Designing a minibinder against antibiotic biosynthesis monooxygenase

Our target is antibiotic biosynthesis monooxygenase from Wenzhouxiangella sp. XN24.

Target sequence: MFGLLGKIIALHGKREALARVLIDGVGGMPGCLSYIVAYDLQDEDALWVTEVWENKESHEASLSVPSVQDAISEGRSLIWTFGERFETTPVGGTVSARLRKAIRKDGPGETAVPMFTPR

Starting binder sequence: MSKEEFKRRAAEAFAYPGGVNSLIRLYLEQKRAGASEKELDEYISVVAEALGISEEDVRYLLEVAERVAGKPPEEAERELKEAVEEVMAQ

Predicted structure:
Amino acid sequence: MFGLLGKIIALHGKREALARVLIDGVGGMPGCLSYIVAYDLQDEDALWVTEVWENKESHEASLSVPSVQDAISEGRSLIWTFGERFETTPVGGTVSARLRKAIRKDGPGETAVPMFTPR
Amino acid sequence: MSKEEFKRRAAEAFAYPGGVNSLIRLYLEQKRAGASEKELDEYISVVAEALGISEEDVRYLLEVAERVAGKPPEEAERELKEAVEEVMAQ
């Protein structure tokens, strides 16, 4: 397995739009086992992307996929710069279906919409 | 380099390490490498299209980038980022 941890700095006020472009552009990539976009808690312009791929080759091949290239094109005016980047070898872990529900509900800061209302 | 080659490399500027900062650096690299005035004008057109802003605004951002180049890197980056944000808030 091949892992990536990267920080991306958006232009001010563009972080949410950037997160949407990244999540939509990577969805269903061959060989992508996990792709999590998260907001930095201290820098309102920063986000982190944590990635797990079957192998480094599948990650490299994803850069040529049209939806990823479309995401790069759309993100061009949203990204100020890339920050830290770390390559890793994932050795284990778990992912819960509860994580998908939390991501779809826009996180814990919202109090007016109960998470218990099914659709 | 040709306008088409510059445009291709500008599209790749959002690969690692990417973003508006990398696009500005790509232009400055070509200027330092002795690109002609005609080539530089063509590059400004490509940058303007890529960022969705006017060529006048691109020229302003490039002037800021050159002005801050002698400053400590963190200060230079902050000033350039603020200028980009000001221009792109239009």

Every structure and binding outcome here is a computer prediction, not a measurement.

We begin with Asn21Lys + Met88Tyr: probably a better binder. Lys21 keeps the backbone hydrogen bond and packing that asparagine had with the target's Trp80, and also reaches its Thr81. Tyr88 still rests against target Ser77 and adds Leu11. The extra reach may outweigh two contacts lost elsewhere, though we cannot divide the credit. Both mutations enter the running best.

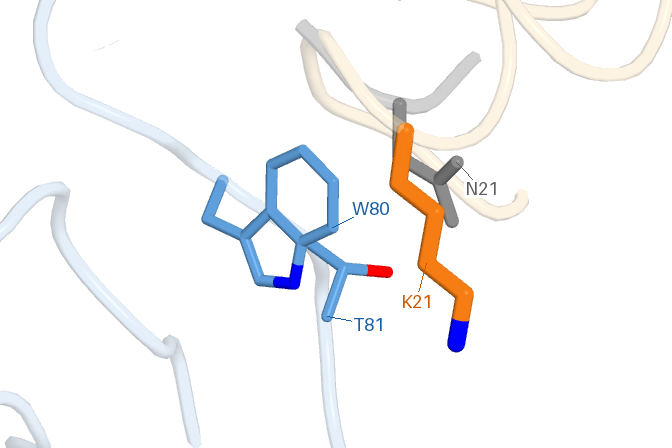
Asn21Lys beside target Trp80 and Thr81, with the old side chain gray, the new one orange and target residues blue. The close-ups each come from a single predicted structure, whose polar contacts are dashed; the text follows the consensus of the predictions, so the two can differ.

In round two, Tyr16Phe + Lys21Phe renders the binder far weaker in the prediction. In the binder's loop, Phe16 meets target Phe82, where tyrosine had no steady contact, and Phe21 keeps the same partners as lysine. These contacts do not explain the loss. We discard the pair.

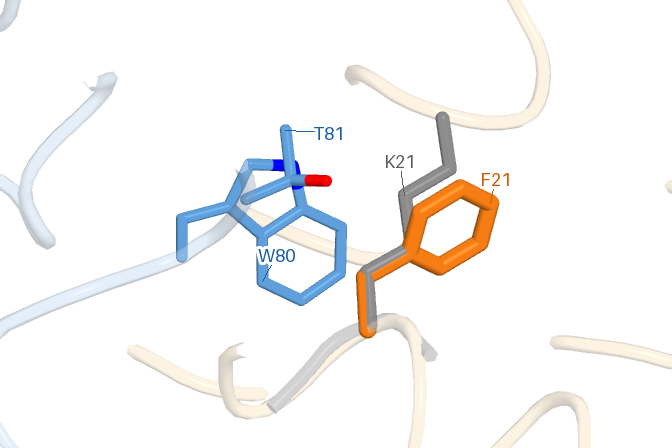
Lys21Phe beside target Trp80 and Thr81.

Next it is Phe14Val + Glu77Gln + Val84Lys + Glu85Asp that we examine, and predicted binding worsens sharply. The original residues touched the target's Arg76, Trp80, Leu11 and His12, but the variant cannot be placed reliably, so we have no new contacts to compare. Putting a charged lysine against the greasy target Leu11 is one plausible cost among several.

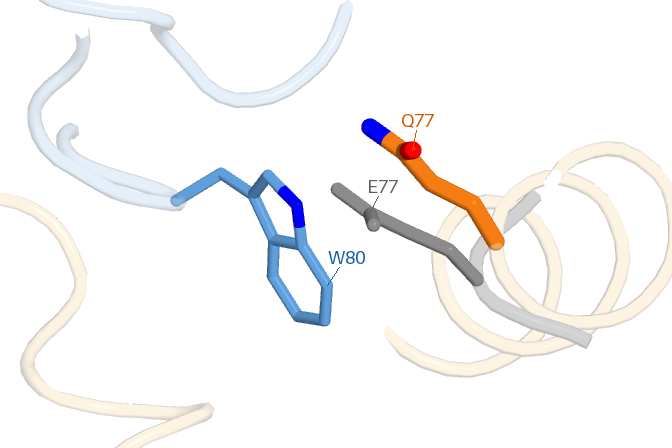
Glu77Gln near target Trp80, with the variant laid onto the earlier pose.

The Gly18Tyr + Ala50Glu + Glu77Ile + Lys81Tyr variant is also one to drop, with much weaker predicted binding and no trustworthy pose. Binder Gly18 and Ala50 only grazed the target, whereas Glu77 hydrogen-bonded to its Trp80 and Lys81 formed a salt bridge with its Asp45. Isoleucine cannot make that hydrogen bond, and tyrosine lacks the positive charge, but no single culprit is established.

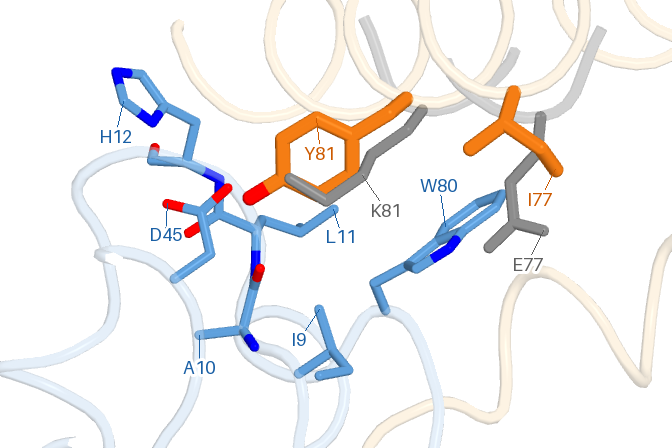
Lys81Tyr + Glu77Ile near target Leu11, Asp45 and Trp80, with the variant laid onto the earlier pose.

In round five, the modeled complex suggests that Val20Ile tightens binding. Valine, in the binder's second helix, made backbone hydrogen bonds to target Ile79 and Trp80 and leaned on the tryptophan. Isoleucine keeps all this and also packs against target Leu11, Ser77 and Ile79. Nearby, binder Tyr16 regains contact with target Phe82, and binder Gly18 gains a backbone hydrogen bond to target Thr81. One extra carbon seems to fill a largely hydrophobic space, and we carry it forward.

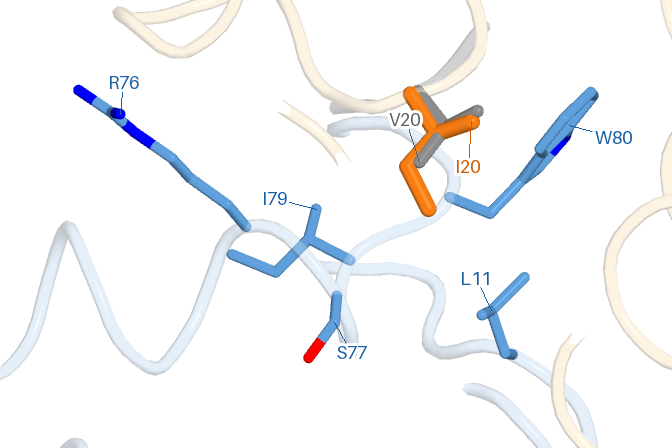
Val20Ile among target Leu11, Arg76, Ser77, Ile79 and Trp80.

Now take Ala15Ser + Lys81Tyr: probably a far worse binder. Binder Ala15 had no lasting contact, while Lys81 engaged the target's Asp45, Trp80 and Ala10 backbone. That makes the lysine the likelier loss, although the variant's placement is too uncertain to show it. The running best stands.

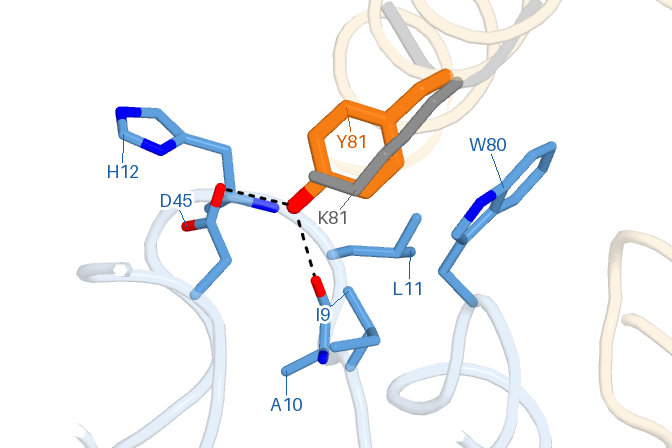
Lys81Tyr near target Ala10, Asp45 and Trp80.

In round seven, Tyr16Phe + Gly19Met + Lys21Trp + Lys81Val is predicted to leave the binder much less able to hold the target. No dependable pose emerges. Binder Tyr16 lay against target Phe82 and Arg85, and Gly19 and Lys21 sat by target Trp80. Added bulk there could disturb the backbone pairing, while valine at 81 gives up the salt bridge. We keep none of these.

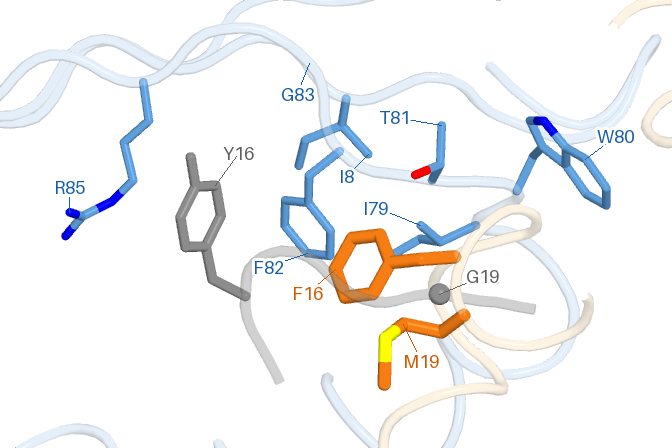
Tyr16Phe + Gly19Met near target Trp80, Phe82 and Arg85, with the variant laid onto the earlier pose.

Then we come to Pro17Ser + Lys21Ala + Lys81Asn + Val84Ile, where predicted binding falls steeply and the pose is again unresolved. Binder Pro17 only brushed the target, and Val84 sat against its Leu11. Shortening both lysines plausibly removes packing around target Trp80, along with the charge facing its Asp45. This set goes too.

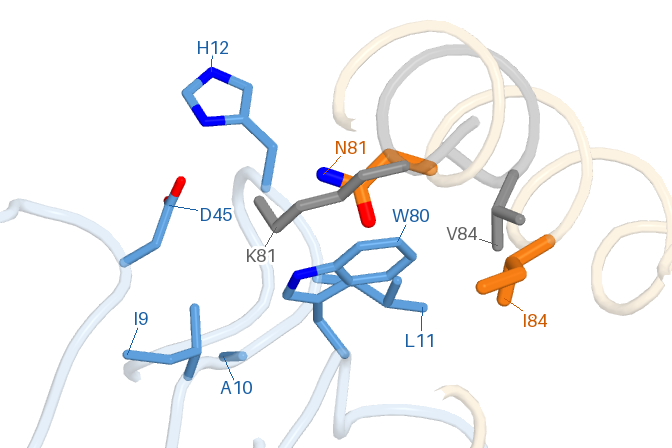
Lys81Asn + Val84Ile near target Leu11, Asp45 and Trp80.

Round nine tests Lys81Tyr alone, and it is a reject, predicted to bind far worse. Tyrosine actually touches more of the target, keeping Ala10 and Trp80 and adding Leu11 and His12. But the salt bridge to target Asp45 becomes an ordinary hydrogen bond, and binder Tyr16 loses target Phe82. In this background, more contacts apparently cannot make up for those losses.

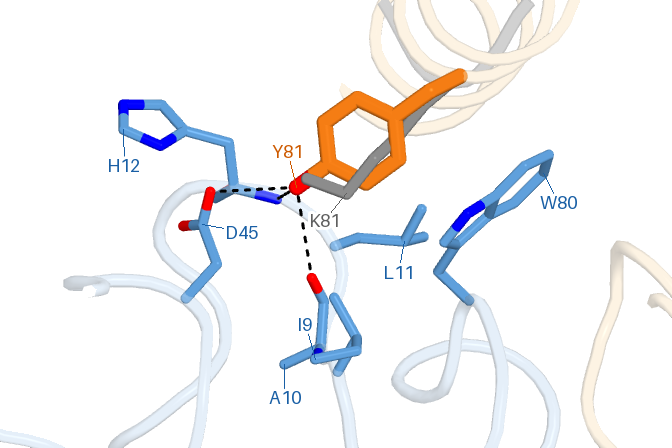
Lys81Tyr among target Ala10, Leu11, His12, Asp45 and Trp80.

For Ala11Glu + Phe14Met + Ser45Glu + Glu85Ser, the model suggests tighter binding than the running best. Binder positions 11 and 45 make no steady contact before or after, and Met14 takes over phenylalanine's packing against target Arg76. Binder Glu85 had placed a negative charge near target Asp45. Serine removes it and keeps the hydrogen bond to the target's His12 backbone, though it no longer touches Leu11. Binder Gly18, Lys81 and Val84 also gain contacts. Relieved repulsion is an attractive explanation, but it is not tested alone. All four carry forward.

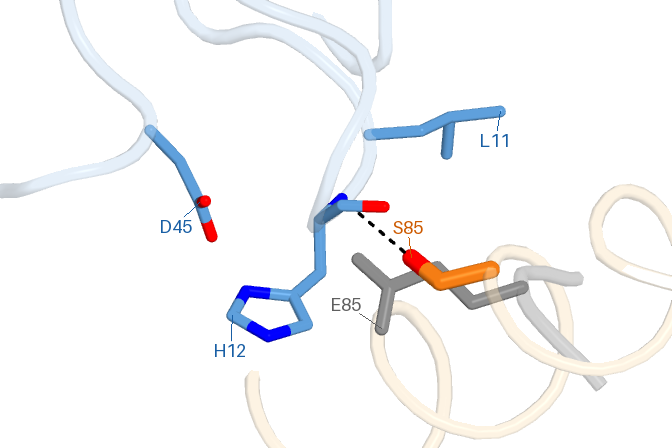
Glu85Ser beside target Leu11, His12 and Asp45.

Round eleven brings Tyr16Trp + Leu80Tyr + Val84Pro + Tyr88Asn: probably a much poorer binder, with no credible placement. Binder Tyr16 touched target Phe82 and Arg85, while the other three, all in the binder's fifth helix, covered target Trp80, Leu11 and Ser77. Proline tends to break helices and may undermine that whole face. We pass on these.

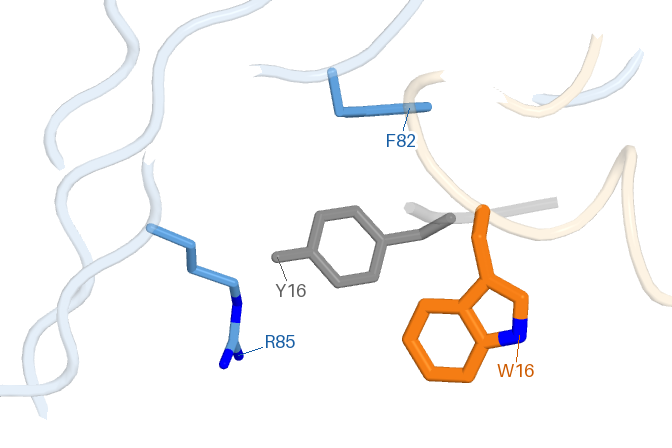
Tyr16Trp near target Phe82 and Arg85, with the variant laid onto the earlier pose.

Next, Ala50Leu + Lys81Tyr renders the binder about equally potent in the prediction. Leu50 just grazes target Arg76, where alanine had no steady contact. Tyr81 again trades the salt bridge for a hydrogen bond and wider contacts, now including packing against target Asp45. Why is it tolerated here? Perhaps the positive charge matters less once binder Glu85 is gone, but Leu50 or the other intervening mutations could be responsible. The running best is unchanged.

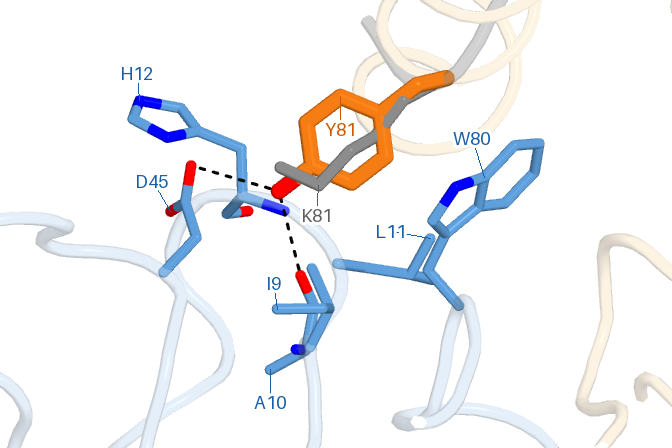
Lys81Tyr among target Ala10, Leu11, His12, Asp45 and Trp80.

It is Ser22Gly + Tyr88Met that we try in round thirteen, and predicted binding improves. Binder position 22 has no steady contact either way, and the restored methionine touches target Leu11 and Ser77 just as tyrosine did. In the binder's loop, Pro17 gains a backbone hydrogen bond to target Thr81, while Gly18 loses one to target Phe82. The contacts give no clear reason for the gain, but tyrosine at 88 is evidently dispensable. We keep both.

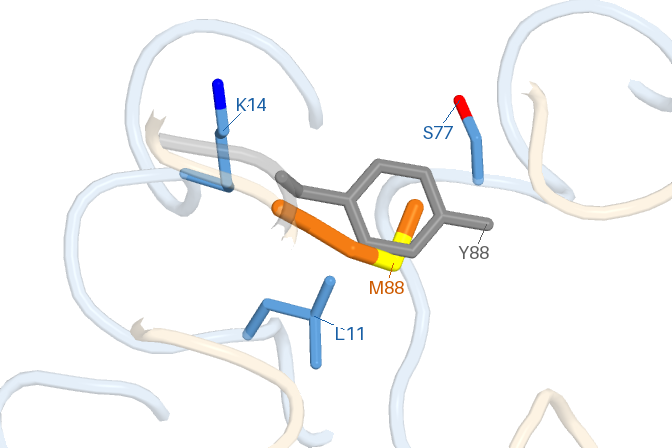
Tyr88Met near target Leu11, Lys14 and Ser77.

The Met14Tyr + Lys21Ile variant is set aside, as it is expected to bind worse. Tyr14 meets target Arg76 as methionine did. Ile21 retains target Trp80 but no longer reaches its Thr81. That may contribute, although Phe21 kept this contact in a variant that also lost ground, so it cannot be a guarantee.

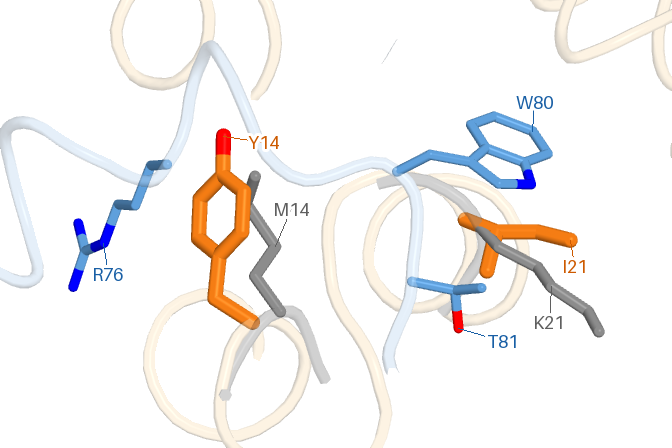
Lys21Ile + Met14Tyr beside target Arg76, Trp80 and Thr81.

In round fifteen, the modeled complex suggests that Ser85Met greatly loosens binding. Serine packed against target His12 and hydrogen-bonded to its backbone, whereas methionine makes only glancing contact. With just one mutation, we can reasonably infer that this spot favors a polar side chain able to make that bond. Serine stays.

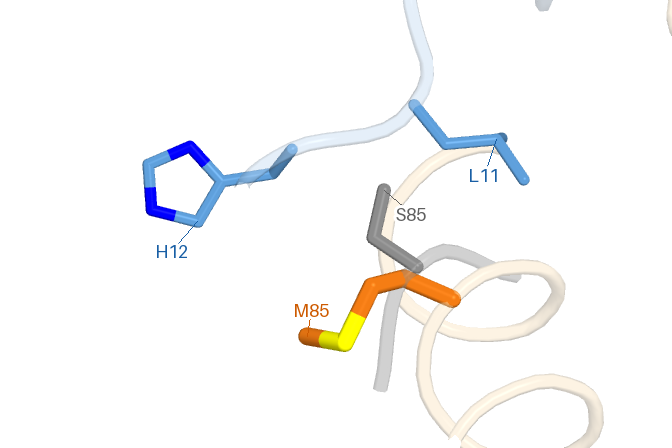
Ser85Met beside target Leu11 and His12.

Now consider Ala76Arg: probably a neutral change. This position in the binder's fifth helix makes no steady target contact with either side chain, which fits the lack of effect. We retain alanine.

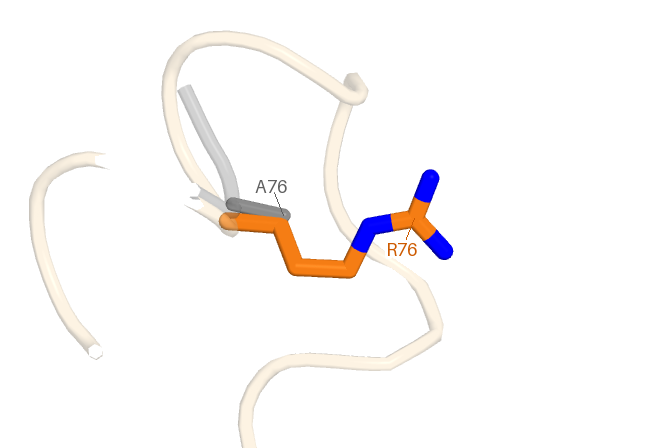
Ala76Arg, with no target residue close enough to draw.

The overall best is therefore the design from round thirteen, with a confidently modeled interface and far better predicted binding than the start. It carries Ala11Glu + Phe14Met + Val20Ile + Asn21Lys + Ser22Gly + Ser45Glu + Glu85Ser.

Final binder sequence: MSKEEFKRRAEEAMAYPGGIKGLIRLYLEQKRAGASEKELDEYIEVVAEALGISEEDVRYLLEVAERVAGKPPEEAERELKEAVSEVMAQ

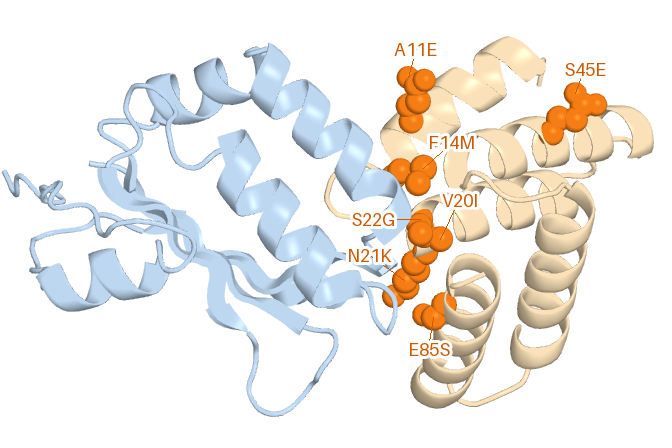
The final complex, with the target pale blue, the binder pale orange and side chains that differ from the start as orange spheres.

So what does this target want? The predictions favor a binder built around the target's Trp80, with backbone hydrogen bonds from binder positions 17, 18, 20 and 21 to the target's Ile79 through Thr81. They favor hydrophobic isoleucine at binder position 20, the one gain traced to a single mutation, and retain a long lysine at 21. Binder Leu80, Val84 and Met88 supply nonpolar cover across target Trp80 and Leu11, while binder Glu77 hydrogen-bonds to the tryptophan. Binder Met14 rests against target Arg76, and Tyr16 against target Phe82 and Arg85.

Near the target's Asp45 and His12, the predictions favor a positive lysine at binder position 81 and a small, neutral hydrogen-bonding residue at 85. They argue against methionine at 85, and against tyrosine at 81, which at best breaks even. More tentatively, since these came with other mutations, they discourage aromatic residues at 21, lysine or proline at 84, and a negative charge beside target Asp45.